# Nanobody side chains against an RNase H type-1 domain

An exposed stretch of β-strands poses a mixed chemical problem: a binder must cover nonpolar side chains without stranding the polar and charged groups beside them. Here that surface belongs to an RNase H type-1 domain-containing protein from Facklamia, and the binder is a nanobody. All structures and binding effects described below are computed predictions, not measurements.

The target sequence, possibly one domain of the protein: MLTIYMDAAFDPKTGEAGLAYVIIDGQSRQYNKYYCSKLMDNHQAEFVCLRQVLRDLLLVKSSLNQVLAIKTDSKIVADSFDKGYVKSNNYQAYLSEILQLADQFDLIFVTWLPEKKNRQADGLAKQALHRQGLVEVLS

The starting nanobody: EVQLVESGGGLVQPGRSLTLSCAASGSISSLNLMGWYRQAPGKQRELVAAIQDGRIFYADSVKGRFTISRDNAKNSIYLQMNSLRPEDTALYYCARFDLDGGGIAYWGQGTQVTVSS

This is the structural model for those sequences.
């Protein structure tokens, strides 16, 4: 079982976002930080973060057969993934790609949690937005 | 602490049926995922079927032949296996995944199913 905490930090003035996630595998902890730009809102940033989590996990063949428990403080992302549908046209293309990626895995659960219980991912996302430390730039 | 005890395995001829049972001790959360995995000799453990609340998942290899069910009053899950094939031969494990909190997984010791003429 892999437990993944994800978050995004969005700057509405610049359209820039920091994305981060933490993977927990028993006692092991790993994290990644990403920077991207030209996003329209905070919800889009959260969808892009989930997409990146799945893209990275597809490169790890042992993850395909595990239960993935992905935690987000974005209700729209959690609900959209669970239902396989999002009402807003702004997010439909992102959700469609996310669901195609998810089909490669045995079991994925995306569940909501309060922001106060997501502090490490939030802090890492803010660091990523400011390009602090090792941050991968997404095109 | 959760303990999982499987039963109902055995030796059967191809085309026959078996029902596996898994009794869980301890409290069940509404968000718990429970399921059946199997491992054949020389292969990796694979998902057979899972149930979370009202949602049911099946591996493609067992769809239409196997049925998972849950009895919350008995704290148990079942696997009805119909039209058994030699490739269904494996050690079958009951598993519980706590999707809340720390992400703890619990495994039973397994029950052997052998399908042979």
């Amino acid at each position: 079982m892999l437990t993944i905490y994800m978050d995004a930090a969005f700057d509405p003035k610049t359209g820039e976002a920091g994305l981060a996630y933490v993977i927990i595998d028993g006692q092991s902890r790993q994290y990644n930080k990403y920077y991207c730009s030209k996003l329209m809102d905070n919800h889009q940033a959260e969808f892009v973060c989930l997409r990146q989590v799945l893209r990275d996990l597809l490169l790890v063949k042992s993850s395909l057969n595990q239960v993935l428990a992905i935690k987000t403080d974005s209700k729209i992302v959690a609900d959209s993934f669970d239902k396989g549908y999002v009402k807003s046209n702004n997010y439909q293309a992102y959700l469609s790609e996310i669901l195609q990626l998810a089909d490669q895995f045995d079991l994925i659960f995306v569940t909501w949690l309060p922001e106060k219980k997501n502090r490490q991912a939030d802090g890492l996302a803010k660091q990523a937005l400011h390009r602090q430390g090792l941050v991968e730039v997404l095109s | 602490e959760v303990q999982l005890v499987e039963s109902g395995g055995g030796l059967v001829q191809p085309g026959r049926s078996l029902t596996l049972s898994c009794a869980a001790s301890g409290s069940i959360s509404s968000l718990n995922l429970m399921g059946w995995y199997r491992q054949a000799p020389g292969k990796q453990r694979e998902l057979v079927a899972a149930i979370q609340d009202g949602r049911i998942f099946y591996a493609d290899s067992v769809k239409g032949r196997f049925t998972i069910s849950r009895d919350n009053a008995k704290n148990s899950i079942y696997l009805q296996m119909n039209s058994l094939r030699p490739e269904d031969t494996a050690l079958y494990y009951c598993a519980r995944f706590d999707l809340d909190g720390g992400g703890i997984a619990y495994w039973g010791q397994g029950t052997q199913v052998t399908v042979s003429s």

Numbering runs sequentially along each chain, with no antibody scheme. Each step mutates the incumbent, the best nanobody so far, within its binding loops CDR1, CDR2 and CDR3.

1. The first step puts tryptophan in place of Gln52, a CDR2 residue lying against the target's Phe109. The mutation is expected to hurt, and the starting design remains the incumbent. Trp52 reaches target Leu107 and Phe109, but the binder's Phe57 loses touch with Phe109. The large indole may gain its contacts at a neighbour's expense.

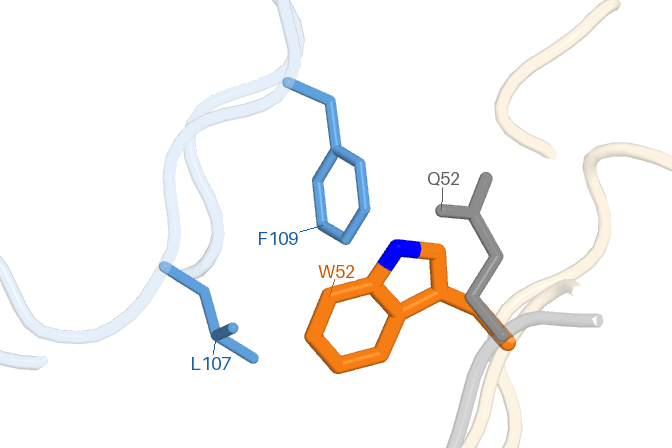
Tryptophan (orange) in place of Gln52 (gray), with target Leu107 and Phe109 in blue. Dashes in these pictures mark polar contacts in a single prediction; some don't hold up in repeat predictions, and the text doesn't count them.

2. Histidine in place of Gln52 comes with leucine in place of Phe57. Both original residues touch target Phe109, and Phe57 also covers target Leu107. The pair is predicted to be severely damaging and is dropped. No reliable binding geometry emerges, so contacts cannot explain the loss or divide the blame.

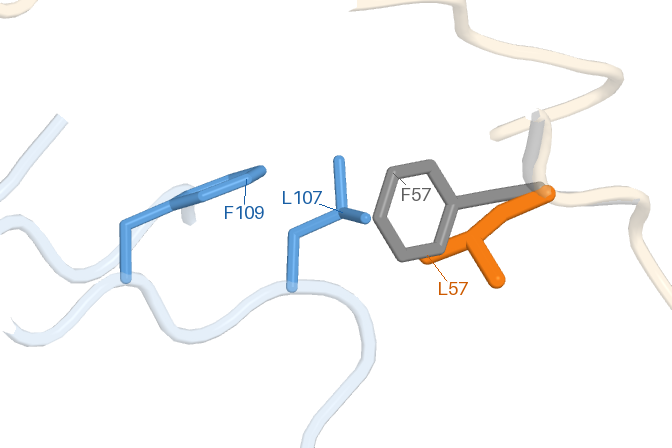
Leucine in place of Phe57, overlaid on the earlier pose beside target Leu107 and Phe109.

3. In CDR3, tyrosine goes in place of Phe97, whose ring rests on target Met1 and Val67. This is expected to hurt badly, and phenylalanine stays. The variant cannot be placed with confidence. Since tyrosine adds only a hydroxyl, one inference is that this nonpolar spot offers it neither room nor a hydrogen-bond partner.

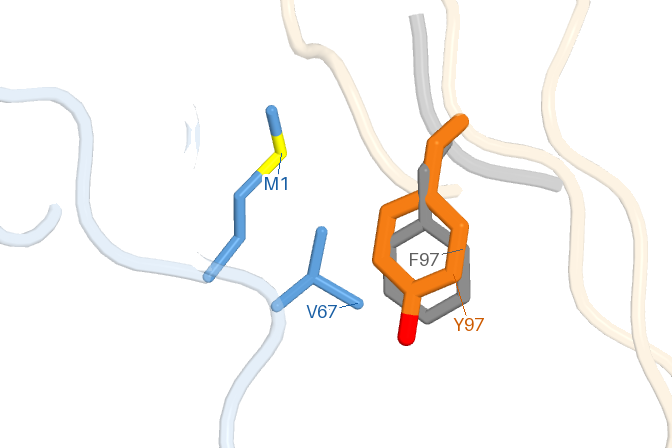
Tyrosine in place of Phe97, laid onto the earlier pose with target Met1 and Val67.

4. Next is phenylalanine in place of Ala50, a CDR2 residue that only grazes target Leu107. The mutation is predicted to be very damaging and is discarded. The resulting pose is uncertain; perhaps the space around alanine's methyl group is too tight for a ring.

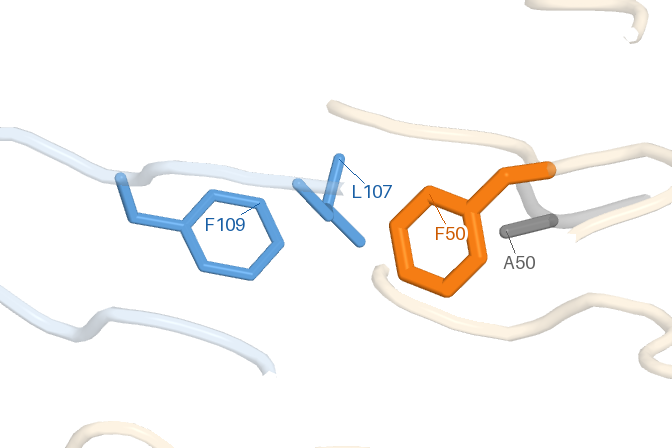
Phenylalanine in place of Ala50, near target Leu107 and Phe109.

5. Glutamate in place of Gly103 alters a CDR3 residue in faint contact with target Met1 and Thr3. It is expected to hurt, so the incumbent stands. There is no dependable pose to inspect. Glycine allows backbone angles that other residues resist, and the loop may need that freedom here.

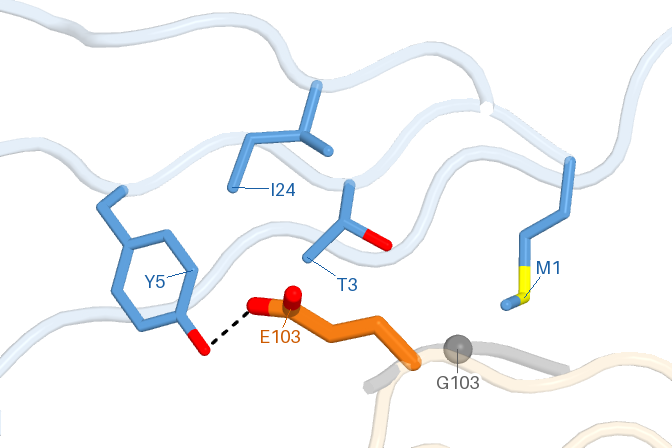
Glutamate in place of Gly103, with target Met1, Thr3, Tyr5 and Ile24.

6. Glutamate now goes in place of Gly102, which just brushes target Thr3. The change is predicted to be advantageous, and this variant becomes the incumbent. Glu102 hydrogen-bonds to the target's Tyr5, lies against its Tyr5 and Ile24, and forms a salt bridge with its Arg29. Glutamate probably suits this patch because its methylene groups can cover nonpolar surface while its carboxylate meets a positive charge.

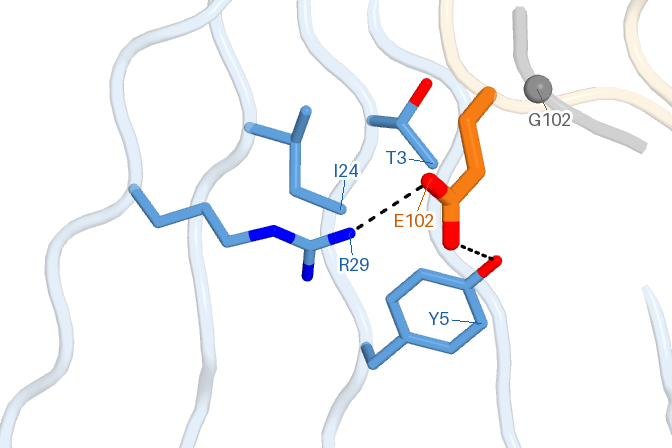
Glutamate in place of Gly102, with target Thr3, Tyr5, Ile24 and Arg29.

7. This step combines leucine in place of Gln52, which touches target Phe109, with glutamine in place of Arg55, which forms a salt bridge with target Asp82. Together they are expected to help, and both are carried forward. Leu52 keeps the Phe109 contact, while Gln55 only skims Asp82 and Phe109. A nonpolar partner for the aromatic ring may outweigh the lost salt bridge, but neither mutation is tested alone.

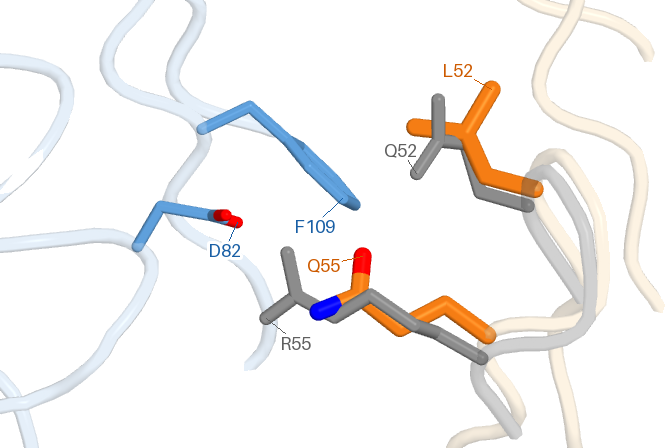
Leucine in place of Gln52 and glutamine in place of Arg55, with target Asp82 and Phe109.

8. Glutamate in place of Asp100 lengthens a CDR3 residue that makes a backbone hydrogen bond to target Lys71. The mutation is predicted to be tolerated, with no clear gain, so Asp100 remains. Glu100 has only marginal contact with Lys71, which suggests that the bond at this position contributes little.

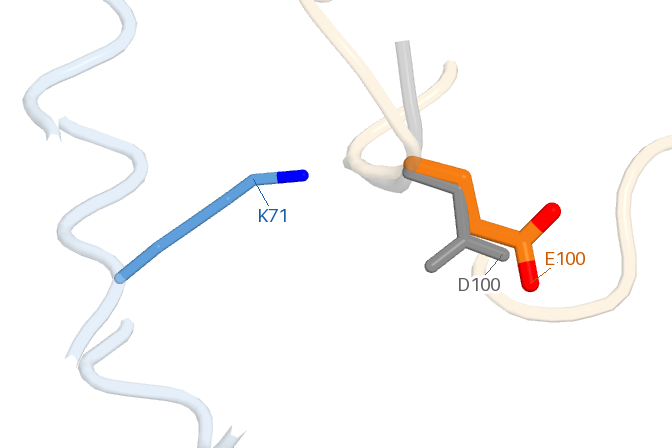
Glutamate in place of Asp100, beside target Lys71.

9. Tryptophan in place of Ala50 is paired with leucine in place of Phe57. The alanine scarcely reaches target Leu107, whereas the phenylalanine covers target Leu107 and Phe109. The combination is expected to hurt greatly and is set aside. Trp50 now contacts both target residues, and Leu57 merely brushes target Asp106 and Leu107. A ring supplied from position 50 apparently cannot stand in for the original arrangement.

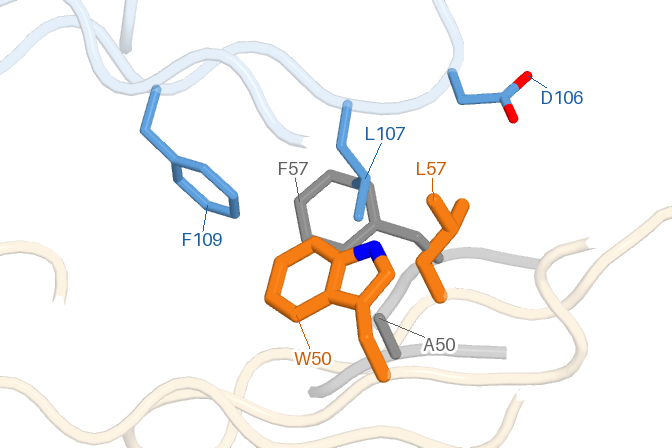
Tryptophan in place of Ala50 and leucine in place of Phe57, with target Asp106, Leu107 and Phe109.

10. In CDR1, arginine goes in place of Leu33, which sits against target Val67 and Phe109. Predicted to be highly damaging, the mutation is not kept. Arg33 finds no lasting partner and the nanobody shifts. Its Leu47 leaves target Leu107, its Phe57 trades target Phe109 for Asp106, and its Leu52 picks up target Val67. The likely cause is the cost of bringing a charge onto a hydrophobic patch.

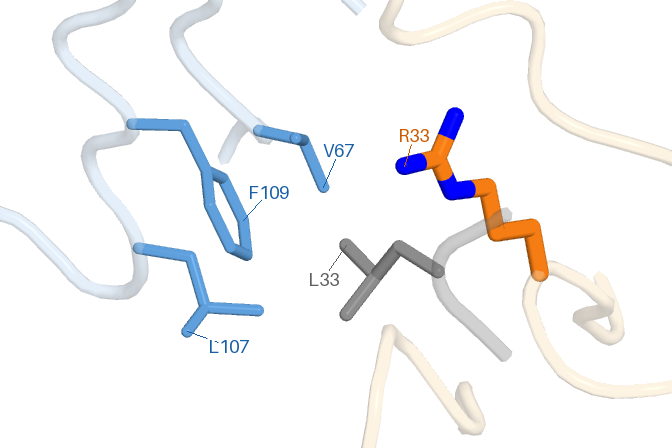
Arginine in place of Leu33, with target Val67, Leu107 and Phe109.

11. Isoleucine in place of Leu52 reshapes a side chain resting on target Phe109. This is expected to hurt severely, and leucine is retained. The modelled complex is too uncertain to interpret. The two residues are isomers, so shape is the probable issue: isoleucine branches closer to the backbone and may crowd the loop.

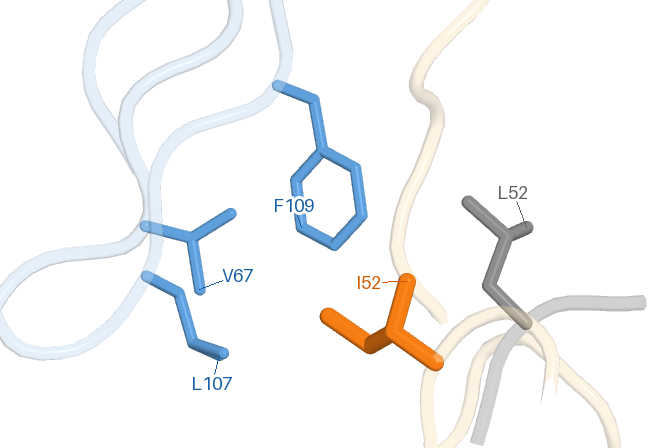
Isoleucine in place of Leu52, with target Val67, Leu107 and Phe109.

12. Valine in place of Leu31 in CDR1 accompanies arginine in place of Gly103. In the incumbent, Leu31 contacts target Thr111 and Gly103 makes a backbone hydrogen bond to target Thr3. The pair is predicted to be strongly damaging and is dropped. No trustworthy pose results. As in step 5, losing the glycine may matter, although the valine could also contribute.

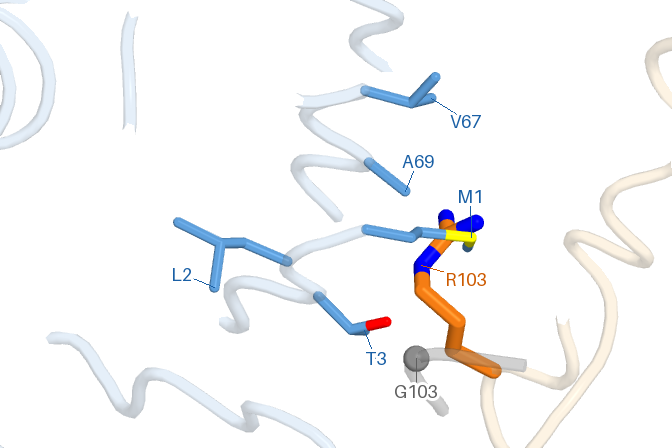
Arginine in place of Gly103, overlaid on the earlier pose near target Met1, Leu2, Thr3, Val67 and Ala69.

13. Valine goes in place of Gln55, at the fringe of target Asp82 and Phe109, and leucine in place of Phe97, which covers target Met1 and Val67. These mutations are expected to hurt considerably, leaving the incumbent unchanged. Leu97 keeps both partners, while Val55 has no stable one. Elsewhere, binder Leu33 loses target Val67, and binder Phe57 moves from target Phe109 to Asp106. The cost may lie in this disturbed packing, which either mutation could cause.

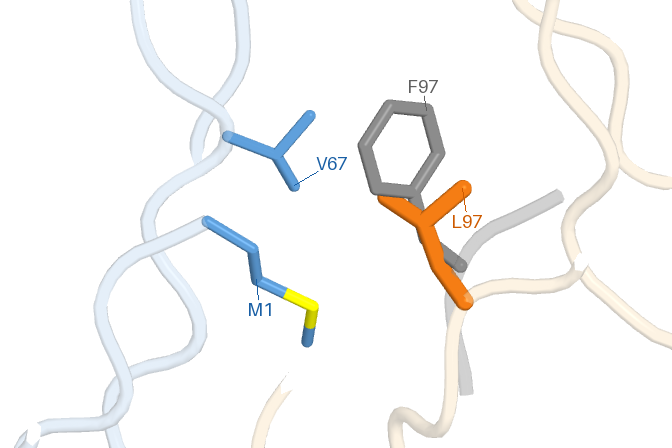
Leucine in place of Phe97, with target Met1 and Val67.

14. Tyrosine in place of Leu99 changes a CDR3 residue that touches target Met1 and Phe109 and makes a backbone hydrogen bond to target Lys71. It is predicted to be very damaging, so Leu99 stays. The variant's position on the target is unresolved; a long, rigid ring may not fit where leucine does.

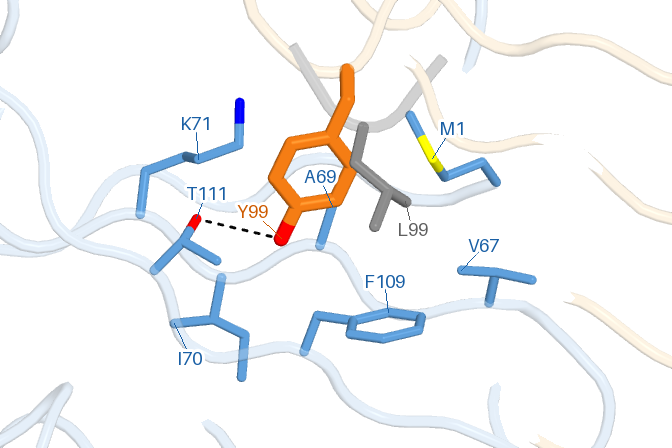
Tyrosine in place of Leu99, among target residues including Met1, Ala69, Lys71 and Phe109.

15. Threonine goes in place of Ile104, a CDR3 residue that hardly meets target Met1. The mutation is expected to help and joins the incumbent. Thr104 is similarly peripheral, so the contacts do not explain the gain. A smaller, more polar side chain might simply suit the loop here.

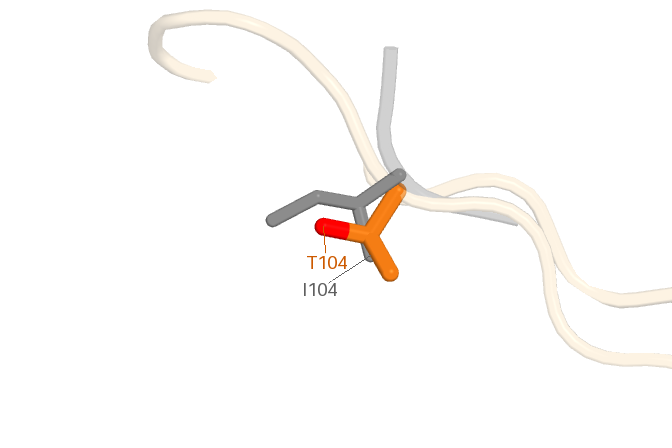
Threonine in place of Ile104, with no target residue near enough to draw.

16. Leucine in place of Phe57 now comes alone, removing the ring that spans target Leu107 and Phe109. The change is predicted to be damaging and is not adopted. Leu57 holds only Leu107, which binder Ala50 now also contacts. Leucine seems too small to bridge both target residues. The loss is milder than in steps 2 and 9, hinting that the accompanying mutations add harm there, although the incumbents differ.

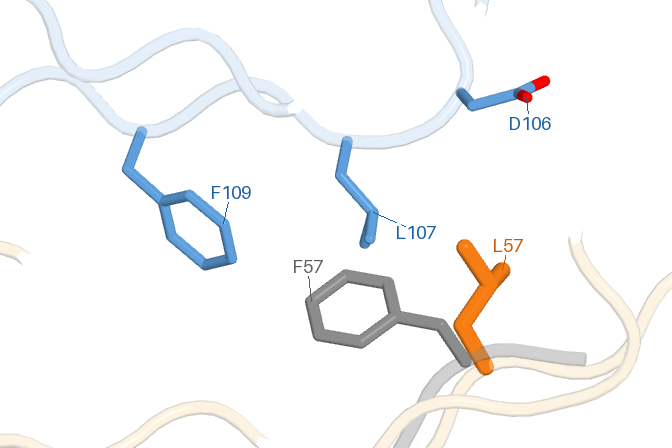
Leucine in place of Phe57, with target Asp106, Leu107 and Phe109.

17. Phenylalanine goes in place of Leu99, which lies against target Phe109 and has a backbone hydrogen bond to target Lys71. This is expected to hurt badly, and the incumbent stands. Phe99 contacts target Met1, Ala69 and Lys71, but both the hydrogen bond and the Phe109 contact disappear. Read with step 14, this suggests that aromatic bulk is the trouble, with or without a hydroxyl.

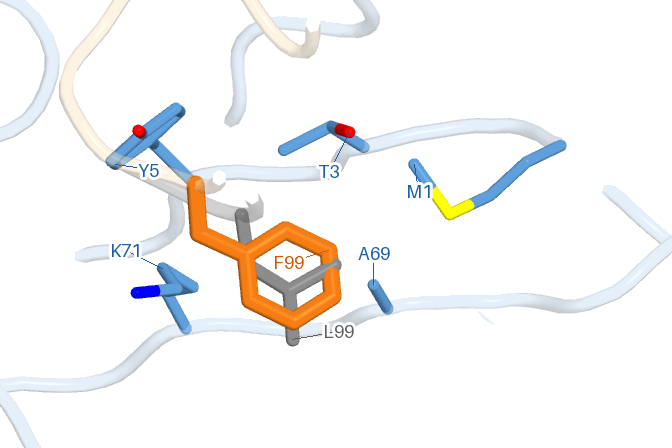
Phenylalanine in place of Leu99, with the old binder laid onto the new pose near target Met1, Thr3, Tyr5, Ala69 and Lys71.

The best design overall is the incumbent from step 15, predicted to be far better than the start. It carries leucine in place of Gln52, glutamine in place of Arg55, glutamate in place of Gly102 and threonine in place of Ile104.

Its sequence: EVQLVESGGGLVQPGRSLTLSCAASGSISSLNLMGWYRQAPGKQRELVAAILDGQIFYADSVKGRFTISRDNAKNSIYLQMNSLRPEDTALYYCARFDLDGEGTAYWGQGTQVTVSS

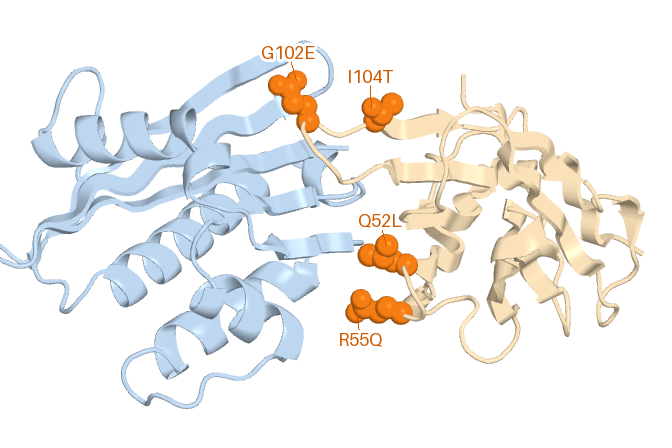
The whole final complex, with the target pale blue, the binder pale orange and the side chains that differ from the start as orange spheres.

For this target, the predictions favor a closely fitted hydrophobic cover over its Met1, Val67, Leu107 and Phe109. In the confidently modelled final interface, binder Leu33 spans Val67 and Phe109, framework Leu47 meets Leu107, and binder Leu52 and Leu99 rest on Phe109. Phenylalanine is preferred at binder position 57, bridging target Leu107 and Phe109, and at 97, over target Met1 and Val67.

They also favor polar anchoring through CDR3. Binder Leu99, Gly101 and Glu102 make backbone hydrogen bonds to target Lys71, Tyr5 and Thr3, respectively. Glutamate at 102 additionally lies against target Ile24 and pairs with target Arg29. Alanine at binder position 50, glycine at 103 and threonine at 104 fare best among the residues tried, while the salt bridge to target Asp82 appears dispensable alongside Leu52.

The predictions disfavor arginine at binder position 33, aromatic rings at 50 or 99, tyrosine at 97, leucine at 57, and tryptophan or isoleucine at 52. On this surface, side-chain shape appears to matter as much as hydrophobicity.